# Fitting an antibody Fv to a MaoC-like domain

The target, a MaoC-like domain-containing protein from Chloroflexota, presents a chemically mixed site built largely from loops. Basic and acidic side chains, exposed backbone and aromatic rings lie along one surface. A binder must replace the water it strips from the polar groups while also fitting the nonpolar ones.

Target sequence: MPVISKEIKQKNLNAYAKASGDDNPLHLDPEFAAKTQFGGIIAHGMLTLAFVSEMMAAAHGRDWLESGGLRVRFKGAAYVGDRVDVWGNLAKEDGLSRNYSVGVRNSTSGQELITGTAGLDIKQG

Starting Fv: VH: QVQLQQSGAELVRAGSSVKMSCKASGYNLRGSFINWVKQRPGQGLEWIGYINLNNGVTSYNEKFKGKTTLTVDRSSSTAYMQLRSLTSEDAAVYFCARSTASIGNGGLGPFDSWGQGTTLTVSS VL: DIQMTQTTSSLSASLGDRVTISCRASQDIDERLNWYQQKPDGTVKLLIYYADDLYSGVPSRFSGSGSGTDYSLTISNLEHEDIATYFCQQYYSPPATFGGGTKLEIK

Modelled complex:
Amino acid sequence: MPVISKEIKQKNLNAYAKASGDDNPLHLDPEFAAKTQFGGIIAHGMLTLAFVSEMMAAAHGRDWLESGGLRVRFKGAAYVGDRVDVWGNLAKEDGLSRNYSVGVRNSTSGQELITGTAGLDIKQG
Amino acid sequence: QVQLQQSGAELVRAGSSVKMSCKASGYNLRGSFINWVKQRPGQGLEWIGYINLNNGVTSYNEKFKGKTTLTVDRSSSTAYMQLRSLTSEDAAVYFCARSTASIGNGGLGPFDSWGQGTTLTVSS
Amino acid sequence: DIQMTQTTSSLSASLGDRVTISCRASQDIDERLNWYQQKPDGTVKLLIYYADDLYSGVPSRFSGSGSGTDYSLTISNLEHEDIATYFCQQYYSPPATFGGGTKLEIK
Repeated sequence: MPVISKEIKQKNLNAYAKASGDDNPLHLDPEFAAKTQFGGIIAHGMLTLAFVSEMMAAAHGRDWLESGGLRVRFKGAAYVGDRVDVWGNLAKEDGLSRNYSVGVRNSTSGQELITGTAGLDIKQG
Repeated sequence: QVQLQQSGAELVRAGSSVKMSCKASGYNLRGSFINWVKQRPGQGLEWIGYINLNNGVTSYNEKFKGKTTLTVDRSSSTAYMQLRSLTSEDAAVYFCARSTASIGNGGLGPFDSWGQGTTLTVSS
Repeated sequence: DIQMTQTTSSLSASLGDRVTISCRASQDIDERLNWYQQKPDGTVKLLIYYADDLYSGVPSRFSGSGSGTDYSLTISNLEHEDIATYFCQQYYSPPATFGGGTKLEIK
């Protein structure tokens, strides 16, 4: 699988908020975030899930874009400054169908952020 | 990995207070909560509450709000639990345990590292 | 508060056996359930979280299952090191609450 490793940066959270419409101050406002149980700004869960989709698209191109699907559990959080690593392993191959075990690990904290499965159909030719 | 080192056993007179400590070390301390758990002899485990190691935000089991105060010294990564107005019901082993932020649950996530426990004996 | 019940307080089994420890919640906890092992010397370790996710470094002979109100921990191929008390714990809603524990002995 392609290697995807990202540092969580505030500018990327700001850009994601503008693009997605998810402007929850937990992801944007350091004073607000400092008072929550998290104690600081965390990345949007959907942004870190998008890194899994990025890996799958890099590996499978149009096949992923046309037939790809994700089923995941959101577990931990990634803070601004944390490094996150996307991982994936082929779990099942059935004809043209492929199922991967996938996830995102926070390599700064050592915690899993996302675990789940990614499925797609491979096209012939 | 995270290690938690608790202060030593305490023998304390009924009616007084005690303060015990839980020092966290390791490279994974960001986003850590220190949870406190009571275990009386021959009995199960009771959750007392947590404190965020980085900002001091607390959550208490209602049963323990009048009994306990949780604090943190952020510079030494040490959490403290004070028990007041001690009675024989407070005699127990007290554990600290680390959890990390969990979406939707705050600091109630799995306790992935435990201290060795501090035994509290209460004398009359 | 959510009550967690482990109806079996004590269990004896032989080396190599497969045992199942049950845990019931007083309400649906949406798989927000952990399993802990407490050794005779008092040390506590996380085994399983999120009902069925094996914690890092835990032997694969441990597994968790369940949903809704009913959960179980299965230990396959019992070894001497598995002598311990096993606790379930819900983390769906504060306060976090534990089952009463199941003490496992090897005969």

Numbering runs sequentially along each chain. Binder residues are labelled heavy or light, and residues without a chain label belong to the target. All structures and binding effects here come from computation, and none has been measured. Each design mutates the incumbent, the best design so far, and is compared with it.

At the start, the heavy chain meets the stretch from A34 to G39, along with Y79, V80, D82, S109 and Q111. The light chain faces R73 and K75.

## CDR-H1 and CDR-H3

Compared with the incumbent, the binder carrying heavy R30N + heavy G106L shows a large predicted loss of affinity. Heavy R30 packs against Y79, hydrogen bonds to the V80 backbone and forms a salt bridge with D82, while heavy G106 only grazes Q37. The mutant cannot be placed reliably on the target. Asparagine lacks arginine's reach and charge, and leucine adds bulk where glycine allows unusual backbone angles. Either could be responsible, and neither is kept.

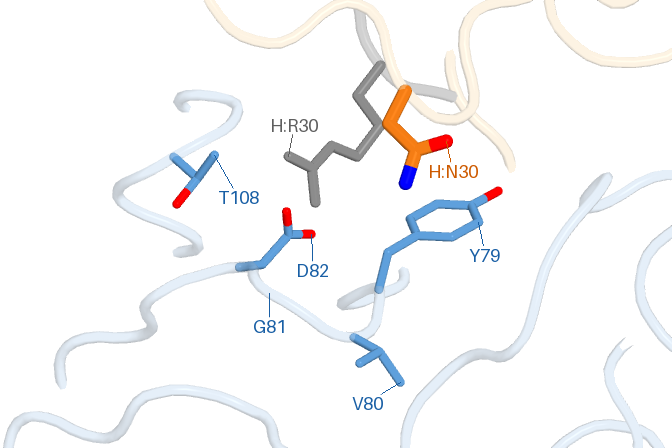
Heavy R30N beside Y79, V80 and D82, with the old side chain in gray, the new one in orange and target residues in blue. Each close-up shows one of several predicted models, with close polar atoms joined by dashes; some don't hold up in repeat predictions, and the text doesn't count them.

## Contacts around Q37, K75 and Q111

The heavy V57F + light D53E change seems to help predicted binding. In CDR-H2, heavy V57 only skims K35, T36 and Q37, whereas the phenylalanine rests on T36 and Q37. In CDR-L2, light E53 retains the aspartate's salt bridges to R73 and K75, and adds packing on K75 and a hydrogen bond to T115. A backbone hydrogen bond between heavy I103 and K75 is lost. Both longer side chains appear to close gaps, though this design cannot apportion the credit. It becomes the incumbent.

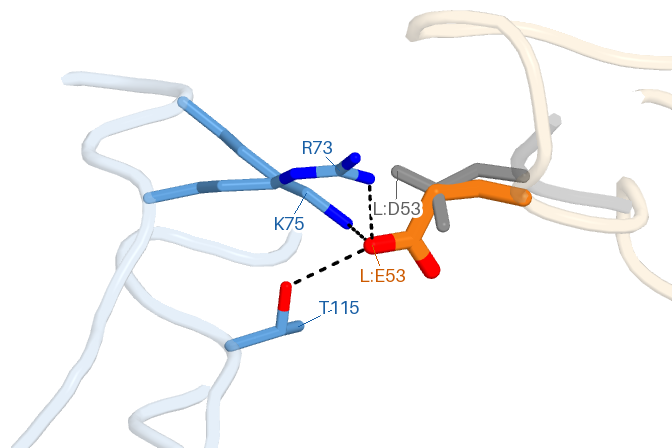
Light D53E with R73, K75 and T115.

Heavy T100F probably improves binding, according to the prediction. The threonine in CDR-H3 packs only on Q111, while the ring spans S109 and Q111. Even polar residues offer carbon surface for a ring to cover, and that wider coverage plausibly outweighs the loss of a hydrogen bond from heavy S102 to the K75 backbone. The mutation is carried forward.

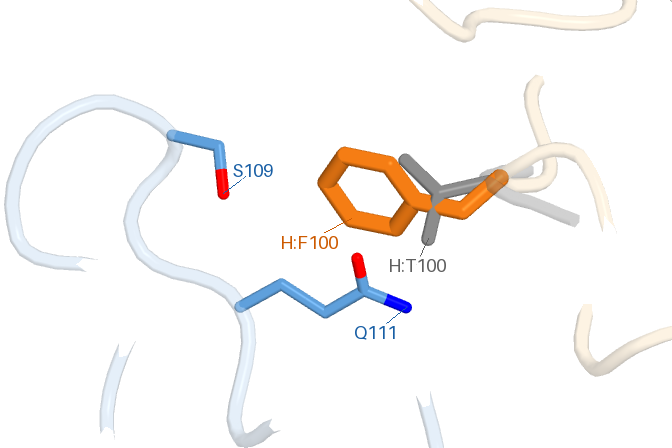
Heavy T100F with S109 and Q111.

Set against the incumbent, the heavy N55Y variant has far inferior predicted binding. The CDR-H2 asparagine hydrogen bonds to the backbone of A34 and T36, and with tyrosine no dependable binding mode emerges. A compact amide suits exposed backbone, and a long, rigid phenol is unlikely to reproduce its geometry. Heavy N55 stays.

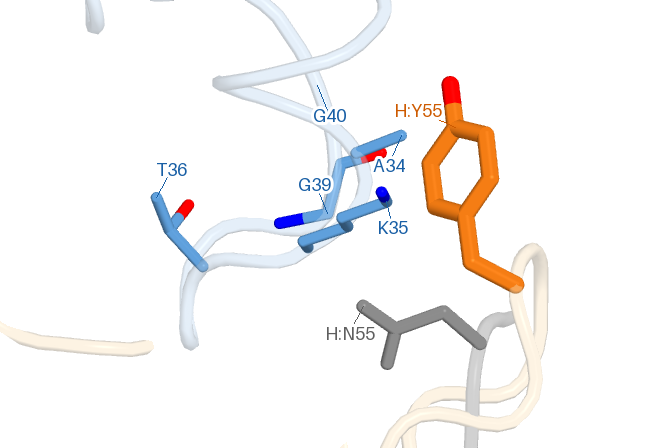
Heavy N55Y near A34, K35, T36 and G39.

The modelled interface for light Y49N is likely better than the incumbent's. This framework tyrosine both packs on K75 and hydrogen bonds to it. Asparagine keeps a hydrogen bond but gives up the packing, and light E53 gains packing on T115. Removing the ring may let the glutamate settle more closely, although the contacts only partly explain the gain. Light N49 joins the incumbent.

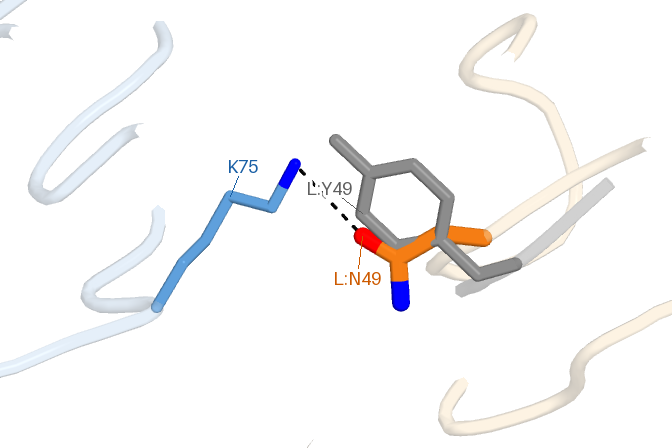
Light Y49N with K75.

Next is the binder carrying light E53D, which is predicted to underperform the incumbent. Aspartate still pairs with R73 and K75, but it loses the packing on K75 and T115 and the hydrogen bond to T115. Because the charge is unchanged, this reversal points to glutamate's extra methylene as the useful feature. Light E53 is retained.

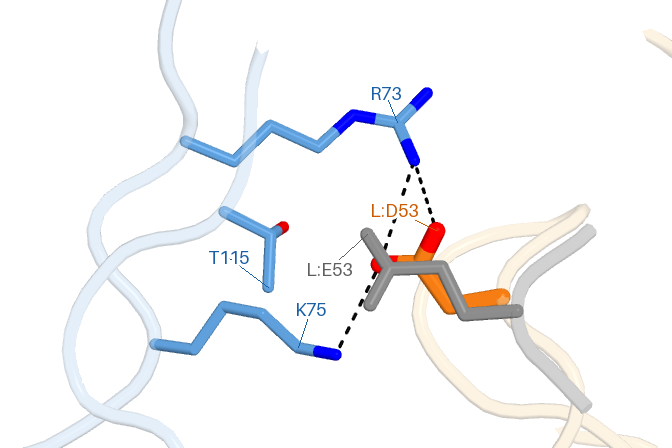
Light E53D with R73, K75 and T115.

Relative to the incumbent, the binder carrying heavy F57V shows a large drop in computed affinity. The ring's packing on T36 and Q37 gives way to glancing contact with K35 and T36. Valine is hydrophobic too, but apparently too short to cover this surface. Each half of the earlier heavy V57F + light D53E pair therefore contributes in the present background, and heavy F57 remains.

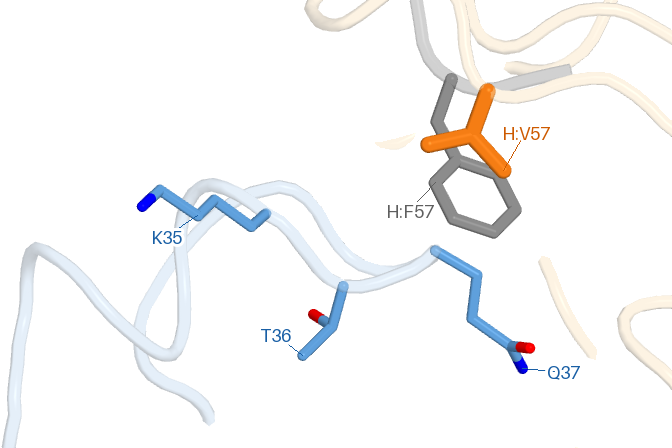
Heavy F57V with K35, T36 and Q37.

## The heavy loops near T108 and F38

The heavy Y27L change seems to do essentially nothing to predicted binding. Neither residue at this CDR-H1 position makes sustained contact with the target. Neighbouring heavy N28 loses a hydrogen bond to the T108 backbone, which suggests that this bond carries little weight. The incumbent stands.

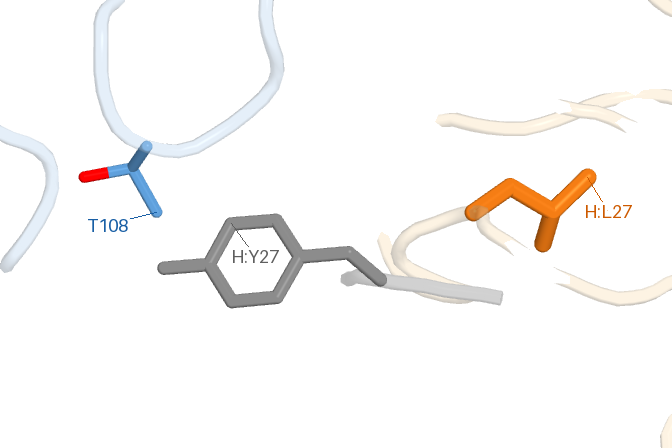
Heavy Y27L with T108.

Heavy I103P probably improves binding in the model. In the incumbent, the isoleucine packs on F38 and I42. Proline keeps F38 and exchanges I42 for G76 and A77. Its compact ring suits a close approach to these small loop residues, and its restricted backbone may reduce the cost of ordering CDR-H3. This design is the new incumbent.

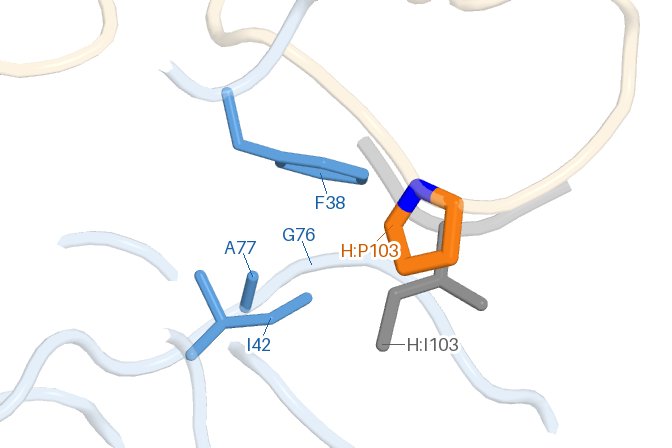
Heavy I103P with F38, I42, G76 and A77.

When the heavy A101M variant is set against the incumbent, its computed binding is inferior. Methionine packs on F38 just as alanine does, gaining no new partner. Heavy P103 loses F38 and picks up K75, heavy N28 leaves S109, and heavy N55 gains contact with G39. The longer side chain appears to nudge its neighbours out of a better arrangement, so heavy A101 is kept.

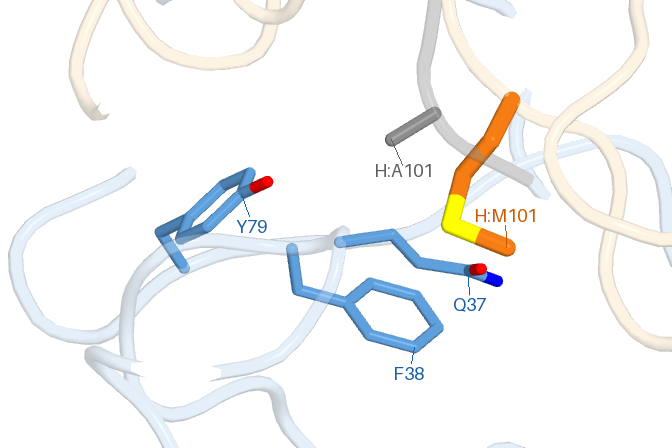
Heavy A101M with Q37, F38 and Y79.

## CDR-L2 against R73 and K75

The predicted interface for light Y50L is likely worse than the incumbent's. Light Y50 packs on R73 and K75, and its backbone hydrogen bonds to R73. Leucine preserves the packing but not that bond. Light N49 also loses its hydrogen bond to K75 and light E53 its packing on T115, while heavy N55 gains contact with G39. An aromatic face is a good partner for cationic side chains, and here it may also position the surrounding residues. Leucine is not adopted.

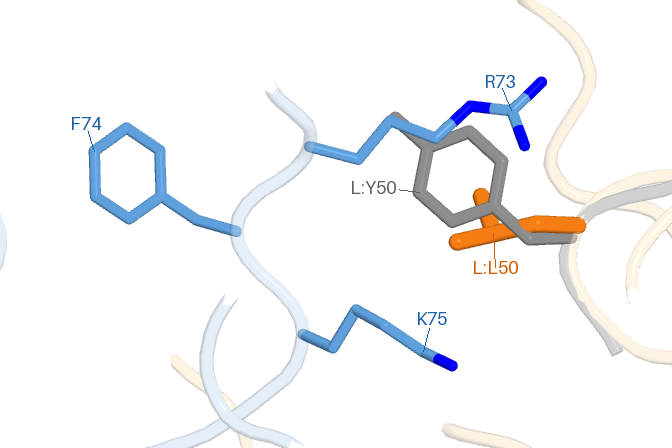
Light Y50L with R73, F74 and K75.

The binder carrying light Y50Q underperforms the incumbent by a wide predicted margin. Glutamine makes only marginal contact with R73 and K75, and light E53 stops packing on K75 and T115. Light R32 also comes close to R73, bringing two positive charges together. The order of tyrosine, then leucine, then glutamine suggests that nonpolar bulk does part of the job and a ring does it better. Light Y50 stays.

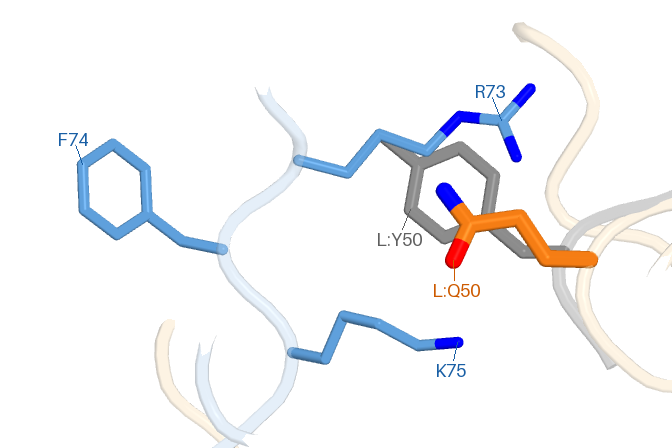
Light Y50Q with R73, F74 and K75.

## CDR-H2 along the A34 to G39 stretch

In comparison with the incumbent, the binder carrying heavy Y50L shows no appreciable change in predicted affinity. This tyrosine merely brushes Q37, and leucine has no lasting target contact. The substitution that is costly at light position 50 is tolerated here, presumably because this ring contributes so little to the interface. The incumbent is unchanged.

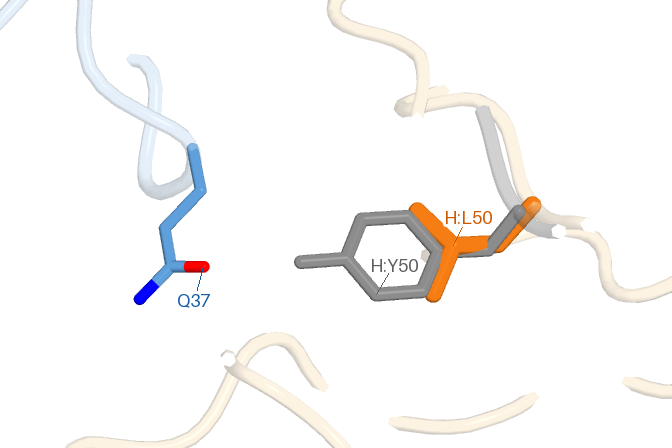
Heavy Y50L with Q37.

The heavy N55Y + heavy F57Y change seems to hurt computed binding. Heavy Y57 packs on T36 and Q37 as phenylalanine does. Heavy Y55 lies against F38 and G39 but forfeits the backbone hydrogen bonds to A34 and T36. Given the earlier result for heavy N55Y alone, that loss is the likelier cause, though the added hydroxyl at heavy position 57 is never tested separately. The contacts do not explain why this pair fares less badly than the single mutation, and the background has also changed. Neither mutation is kept.

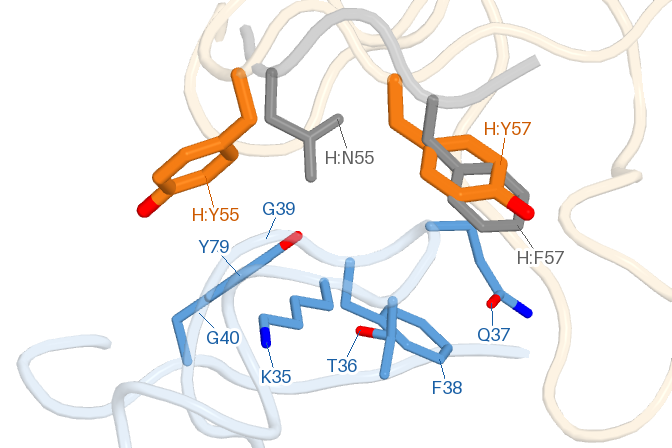
Heavy N55Y + heavy F57Y with T36, Q37, F38 and G39.

## The whole interface

The best design carries heavy V57F + heavy T100F + heavy I103P + light Y49N + light D53E. It is predicted to bind far better than the starting Fv, with a confidently modelled interface.

Final Fv: VH: QVQLQQSGAELVRAGSSVKMSCKASGYNLRGSFINWVKQRPGQGLEWIGYINLNNGFTSYNEKFKGKTTLTVDRSSSTAYMQLRSLTSEDAAVYFCARSFASPGNGGLGPFDSWGQGTTLTVSS VL: DIQMTQTTSSLSASLGDRVTISCRASQDIDERLNWYQQKPDGTVKLLINYADELYSGVPSRFSGSGSGTDYSLTISNLEHEDIATYFCQQYYSPPATFGGGTKLEIK

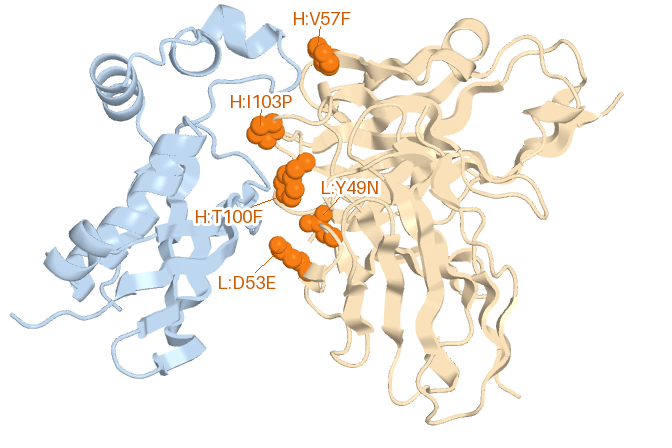
The final complex, with the target in pale blue, the binder in pale orange and side chains that differ from the start as orange spheres.

At R73 and K75, the predictions favor an aromatic ring flanked by acids. That means tyrosine at light 50, glutamate at light 53 to reach T115, and the smaller amide of asparagine at light 49. Light E31 and light D52 also form salt bridges with R73, but their importance is untested.

On the heavy chain, the predictions favor rings at 57, over T36 and Q37, and at 100, over S109 and Q111. Around F38 they favor compact residues, alanine at heavy 101 and proline at heavy 103. The A34 and T36 backbone is best served by asparagine at heavy 55. Heavy R30 is worth keeping for its contacts with Y79 and D82, although its role is never isolated. Heavy 27 and heavy 50 accept leucine with no evident benefit.

The predictions argue against extra bulk at heavy 55 or 101, against shortening heavy 57 or light 53, and against removing the ring at light 50, especially for a flexible polar side chain.